# Editing a nanobody against tRNA-specific adenosine deaminase

Target, tRNA-specific adenosine deaminase from Alphaproteobacteria: MNDSKISQTPPNTEAHTTPMQRALVEAKAAAARGEVPVGAVITNPKGYVIAANGNRIIEYADPTAHAEILVIREATSVLQNERLVGCNLYVTLEPCPMCAGAISLARIKRLYYGAADEKAGGADHGVRLFSHPSCHHRPEVYGGIEEFACATILRDFFAVKRQS

Starting nanobody (both chains are numbered sequentially, with no antibody scheme): DVQLVESGGGLVQPGGSLRLSCAASGFTFDDAVTSWFRQAPGKEREFIGAILWRGGSTYYADSEKGRFTISRDNSKNTLYLQMNSLRPEDTAVYYCAAFIFYDFSPRNYELYWGQGTLVTVSS

Every structure and effect on binding described here comes from computation, not experiment.

## Step 1: Arg54Ile/Pro106Trp

What verdict would you give Arg54Ile/Pro106Trp against the starting design, our first reference? Unfavourable; predicted binding goes down, and the edits are dropped.

In the binder's CDR2, Ile54 still touches target Val160 but cannot make arginine's hydrogen bond to its backbone. In CDR3, Trp106 meets target Leu93 and Phe158 as proline did, yet neighbouring Arg107 loses its bonds to target Glu94 and Asp117. The larger ring may disturb the loop, though neither edit is isolated.

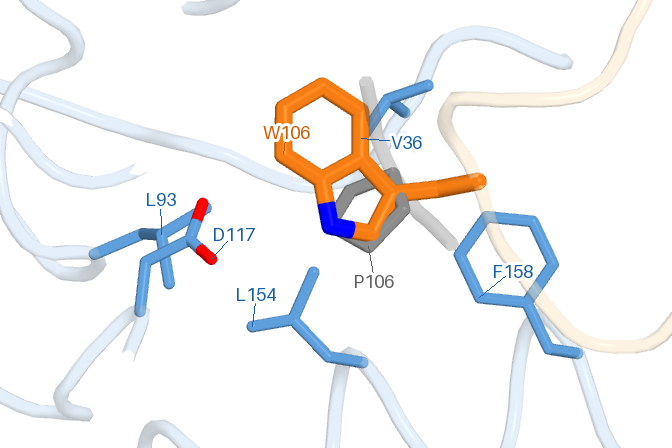
Pro106Trp near target Leu93, Asp117 and Phe158, with the old side chain gray, the new one orange and target residues blue. The close-ups each come from a single predicted structure, whose polar contacts are dashed; the description keeps to bonds found in a majority of the models.

## Step 2: Arg54Trp

How would you characterise the effect of Arg54Trp? Neutral: computed binding is essentially unaltered, and the reference stays.

Tryptophan rests against target Val160 while giving up the backbone hydrogen bond there and the contact with Gln163. That bond therefore appears dispensable.

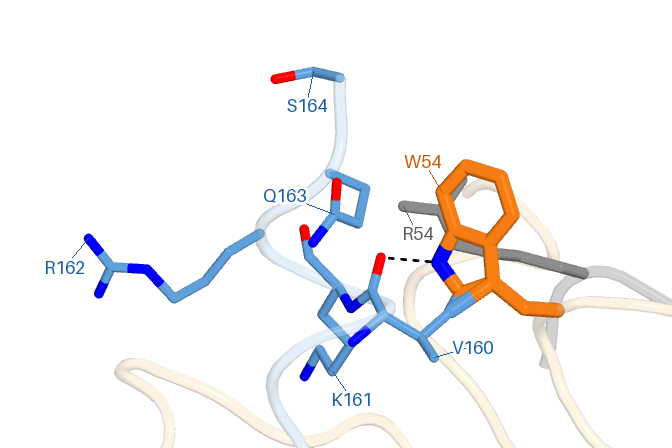
Arg54Trp beside target residues Val160 to Ser164.

## Step 3: Leu52Gln/Tyr59Gln/Pro106Phe

Suppose Leu52Gln/Tyr59Gln/Pro106Phe is introduced. Is binding predicted to drop? Yes, so the reference stands.

The CDR2 glutamines, at 52 and 59, hydrogen-bond to the target backbone at Phe157 and Ala31 respectively, and binder Phe106 reaches target Leu154. But the binder shifts, losing contacts with target Ile57 and Glu59. New hydrogen bonds do not guarantee a better interface.

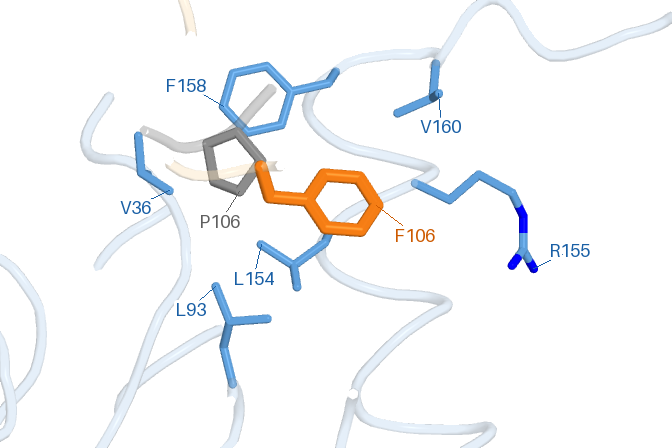
Pro106Phe among target Leu93, Leu154 and Phe158.

## Step 4: Tyr59Ser

Does Tyr59Ser strengthen binding? No, predicted binding stays about the same, and the edit is left behind.

Little serine touches target Arg33 just as tyrosine did, suggesting that the ring contributes little in this pose.

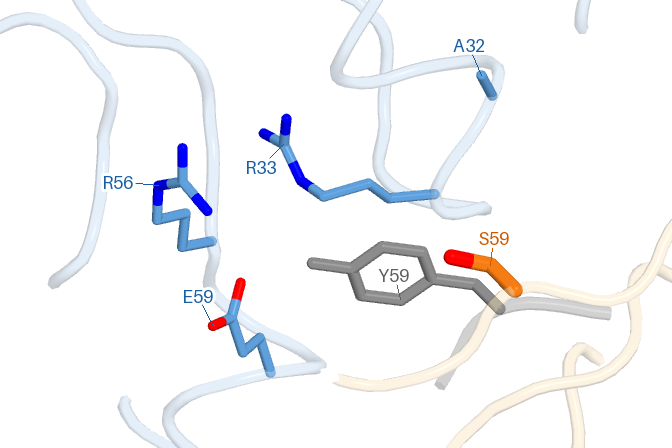
Tyr59Ser near target Ala32, Arg33 and Glu59.

## Step 5: Asp31Glu/Ser35Asn/Tyr59Phe

Does the Asp31Glu/Ser35Asn/Tyr59Phe variant hold the target more tightly? Seemingly not; its modelled grip is similar, and the reference is unchanged.

In CDR1, Glu31 loses aspartate's contact with target Lys161, and Asn35 finds no lasting partner. Binder Phe59 lies against target Ala32 instead of Arg33. Gains elsewhere, including a hydrogen bond from binder Ser105 to target Asp117, may offset the losses.

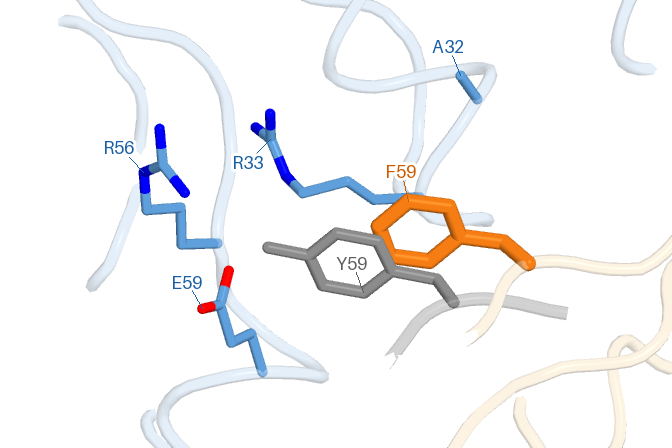
Tyr59Phe near target Ala32 and Arg33.

## Step 6: Tyr109Trp

Consider Tyr109Trp. Does it raise, lower or preserve binding? The prediction is that it preserves it, so the reference stays.

The larger CDR3 ring keeps target Ile57 and reaches Pro63, while binder Arg107 slips off target Leu93 and Cys96. Gain and loss plausibly cancel.

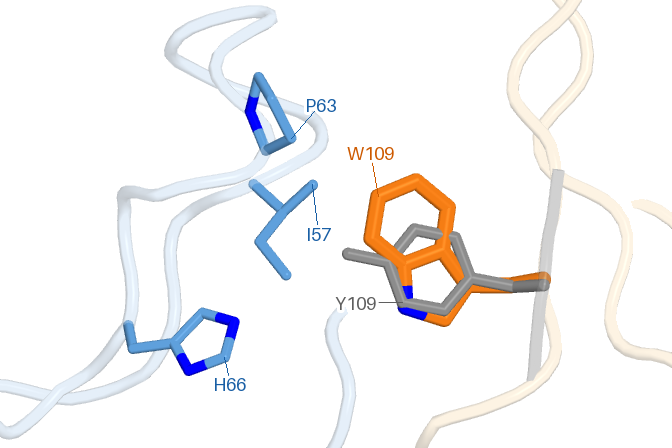
Tyr109Trp with target Ile57, Pro63 and His66.

## Step 7: Leu52Ile/Arg54Tyr/Phe104Met

What is your verdict on Leu52Ile/Arg54Tyr/Phe104Met? Neutral; predicted binding is flat, and nothing carries forward.

Binder Ile52 adds a contact with target Arg33, and binder Tyr54 stays against target Val160. In CDR3, Met104 keeps target Phe158 but leaves Lys161 and Arg162. Phenylalanine's contact with those charged residues may be worth little.

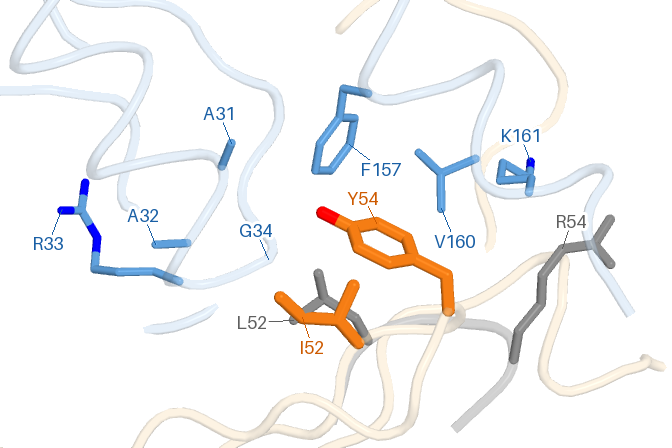
Arg54Tyr and Leu52Ile near target Arg33, Gly34 and Val160.

## Step 8: Phe104Asp

What effect would you expect from Phe104Asp? Strongly favourable: predicted binding improves greatly, and this variant becomes the reference.

Phenylalanine merely lay against target Lys161 and Arg162. Aspartate forms salt bridges with them and still touches Phe158. Matching the positive charge of this patch is the likely source of the gain.

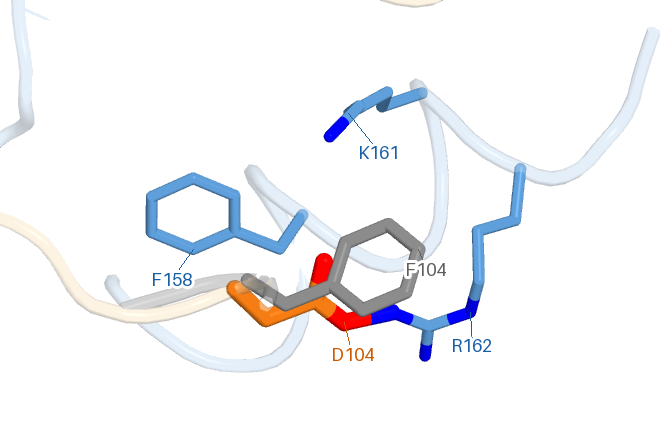
Phe104Asp with target Phe158, Lys161 and Arg162.

## Step 9: Arg54Glu

If Arg54Glu is introduced, is binding predicted to drop? Yes, and arginine stays.

In the current reference, binder Arg54 hydrogen-bonds to the backbone of target Gln163 and touches Ser164. Glutamate makes no lasting contact, whereas the tolerated tryptophan of step 2 stayed on the target. An acid apparently needs to reach a partner to help.

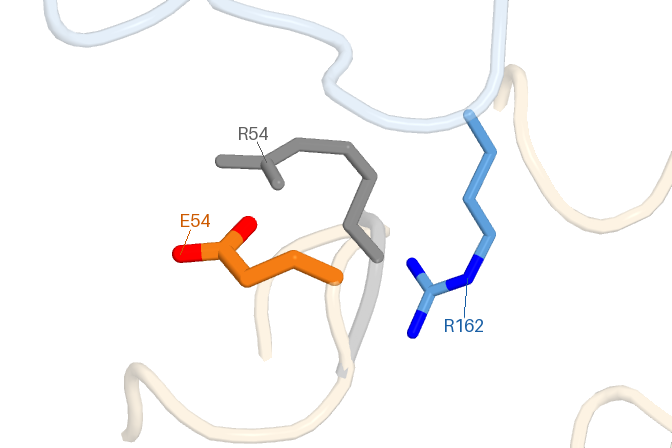
Arg54Glu near target Arg162, with the old binder laid onto the new pose.

## Step 10: Tyr59Arg/Phe99Ile

Does Tyr59Arg/Phe99Ile give a tighter hold? Seemingly not; the modelled grip loosens sharply, and the pair is discarded.

Binder Arg59 touches target Ala32 rather than Arg33. In CDR3, Ile99 still meets target Ile58, but binder Val33 loses that residue. Removing the aromatic ring may loosen this hydrophobic cluster, though the contacts hardly explain so large a fall.

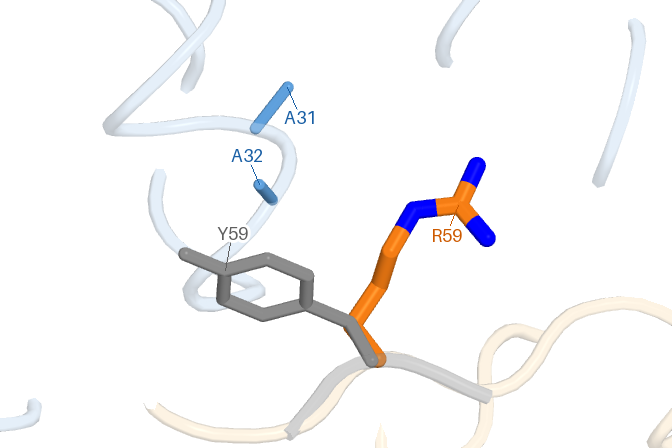
Tyr59Arg near target Ala31 and Ala32, with the old binder laid onto the new pose.

## Step 11: Leu52Trp

Does Leu52Trp raise, lower or preserve binding? It lowers predicted binding and is not kept.

Tryptophan retains leucine's contact with target Gly34 and adds Ala31 and Phe157, so the contacts do not explain the decline. The ring may simply be too bulky here.

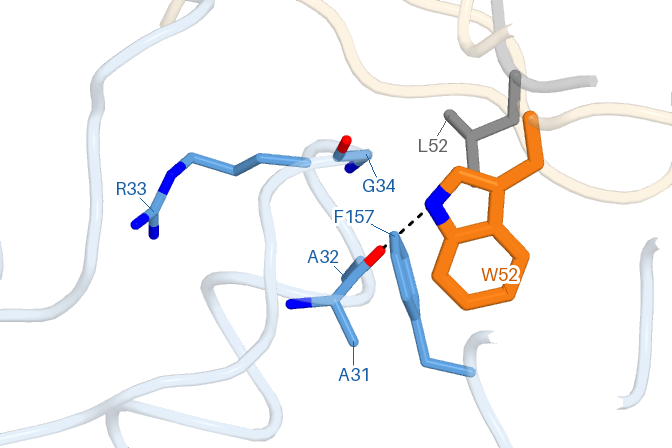
Leu52Trp among target Ala31, Gly34 and Phe157.

## Step 12: Tyr59Arg/Tyr109Trp

How would you judge Tyr59Arg/Tyr109Trp? Favourable; predicted binding goes up, and both edits join Asp104 in the reference.

Binder Arg59 now hydrogen-bonds to the backbone of target Ala32 and lies along Arg33 and Gly34. Binder Trp109 spans target Ile57 and Pro63, and binder Trp53 gains a hydrogen bond to the backbone of target Phe157. Tyr109Trp was neutral on the starting design, but neither edit is tested alone on this background, so the credit belongs to the pair. The result also casts suspicion on Phe99Ile in step 10.

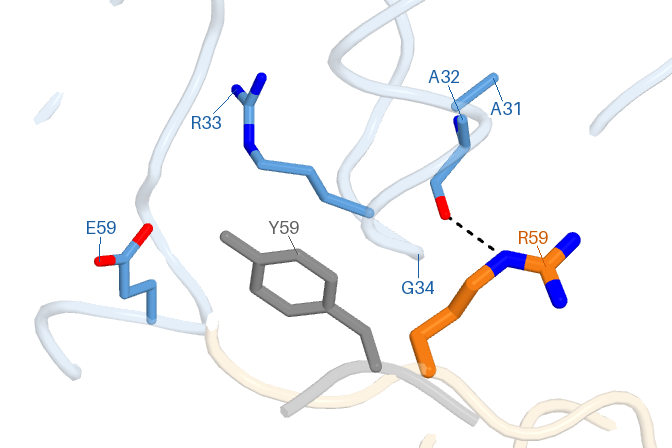
Tyr59Arg alongside target Ala32, Arg33 and Gly34.

## Step 13: Arg54Ser/Phe101Trp

How would you characterise Arg54Ser/Phe101Trp? Very unfavourable: computed binding suffers badly, and the reference holds.

Binder Ser54 only grazes target Ser164. In CDR3, Trp101 keeps target Val36 and Phe158 and adds Ile58, but its backbone no longer hydrogen-bonds to target Lys161. The larger ring may displace the loop, although serine could share the blame.

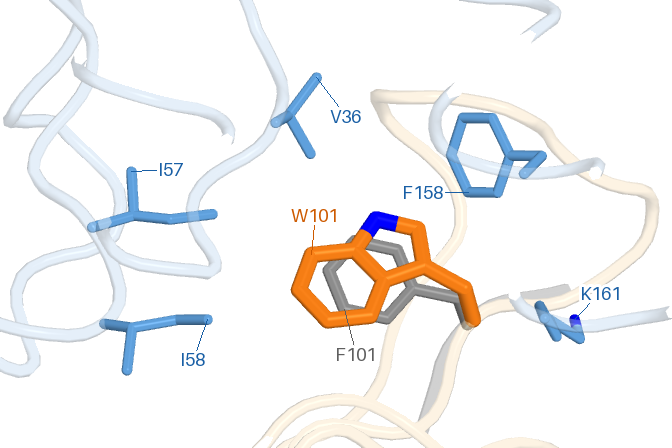
Phe101Trp among target Val36, Ile58, Phe158 and Lys161.

## Step 14: Asp30Tyr/Arg107Leu/Trp109Leu

Assume Asp30Tyr/Arg107Leu/Trp109Leu is introduced. Is binding predicted to drop? Yes, steeply, and none of the edits is kept.

Binder Leu107 still touches target Cys96 and Ala120, but cannot replace arginine's salt bridge with Asp117 or its hydrogen bond to the Glu94 backbone. Binder Leu109 scarcely reaches target Ile57. These losses probably outweigh the contact that Tyr30, in CDR1, gains with target Ser164.

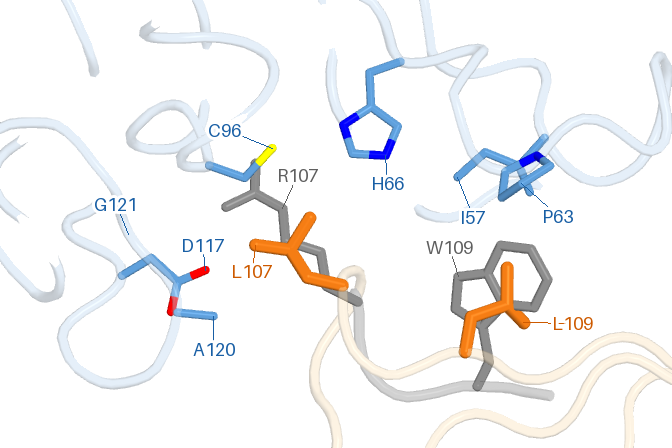
Arg107Leu and Trp109Leu near target Ile57, Cys96, Asp117 and Ala120.

## Step 15: Leu52Ser/Ser57Thr/Arg59Tyr

Does Leu52Ser/Ser57Thr/Arg59Tyr strengthen binding? Yes, predicted binding is stronger, and this becomes the reference.

With these CDR2 edits the binder settles differently. Its Ser52 hydrogen-bonds to the backbone of target Asp156, which its Thr57 just brushes. Binder Ser52, Val33 and the restored Tyr59 all meet target Phe157. A small residue at 52 may allow this arrangement, consistent with the poorer glutamine and tryptophan variants, but its share is not isolated.

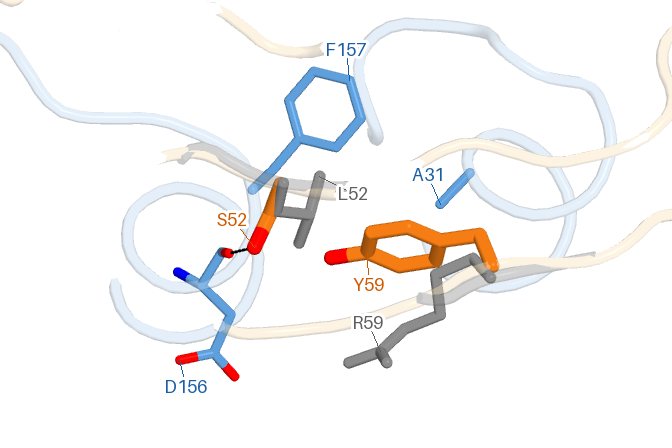
Arg59Tyr and Leu52Ser near target Ala31, Asp156 and Phe157, with the old binder laid onto the new pose.

## Step 16: Asp104Phe

Does the Asp104Phe variant hold on more tightly? Seemingly not; its predicted grip is far looser, so aspartate stays.

In the reference's shifted pose, binder Asp104 pairs with target Lys119. Phenylalanine gives up that salt bridge for contact with target Phe158, and the binder moves again. Together with step 8, this suggests that negative charge matters here even when its partner changes.

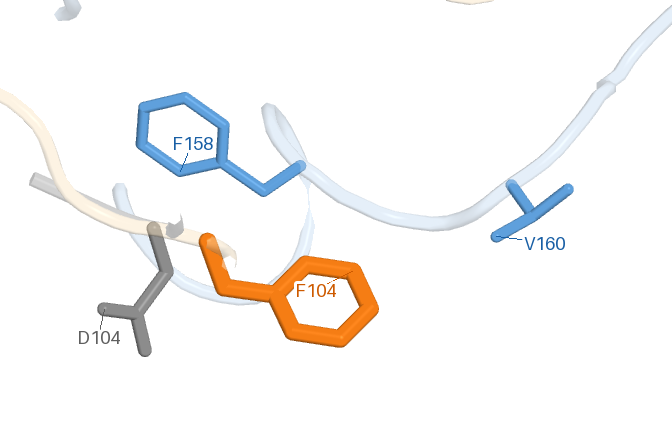
Asp104Phe near target Phe158 and Val160, with the old binder laid onto the new pose.

## Step 17: Val33Lys

Consider Val33Lys. Does it raise, lower or preserve binding? It lowers predicted binding greatly and is dropped.

Val33, in CDR1, sits against target Phe157 and Phe158. Lysine hydrogen-bonds to the Phe157 backbone but leaves Phe158, and binder Ser52 and Trp53 lose their hydrogen bonds to target Asp156 and Arg155. A long, charged side chain probably fits this aromatic patch poorly.

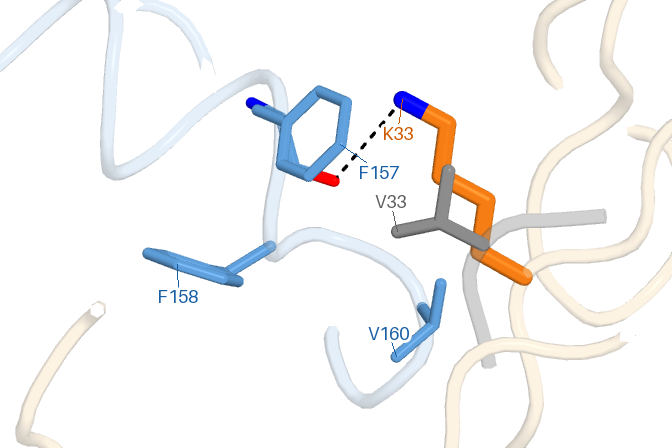
Val33Lys with target Phe157, Phe158 and Val160.

## What this target wants from a binder

The best design is the reference from step 15. It carries Leu52Ser/Ser57Thr/Phe104Asp/Tyr109Trp, has a confidently modelled interface, and is predicted to bind far better than the start.

Its sequence: DVQLVESGGGLVQPGGSLRLSCAASGFTFDDAVTSWFRQAPGKEREFIGAISWRGGTTYYADSEKGRFTISRDNSKNTLYLQMNSLRPEDTAVYYCAAFIFYDDSPRNWELYWGQGTLVTVSS

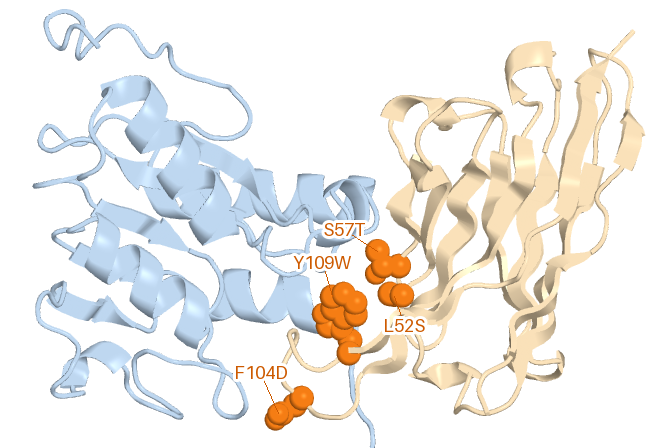
The final complex, with the target pale blue, the binder pale orange and side chains that differ from the start as orange spheres.

The predictions most clearly favour aspartate at binder position 104, within reach of the target's basic residues. They also favour keeping binder Arg107, which ends up in salt bridges with target Glu68 and Asp117, although it is never edited alone.

The target's hydrophobic surface, formed by Val36, Ile57, Ile58, Phe157 and Phe158, is best covered in these models by the binder's compact Val33 and aromatic Phe99, Phe101 and Trp109. In CDR2, the favoured combination has a small Ser52 and Trp53 hydrogen-bonding to the target backbone, with Tyr59 against target Phe157.

On the binder, the predictions argue against lysine at 33, tryptophan at 52, glutamate at 54 and phenylalanine at 104. Less certainly, because those edits come in combinations, they also discourage replacing Pro106 with an aromatic residue, shrinking Phe99 or enlarging Phe101.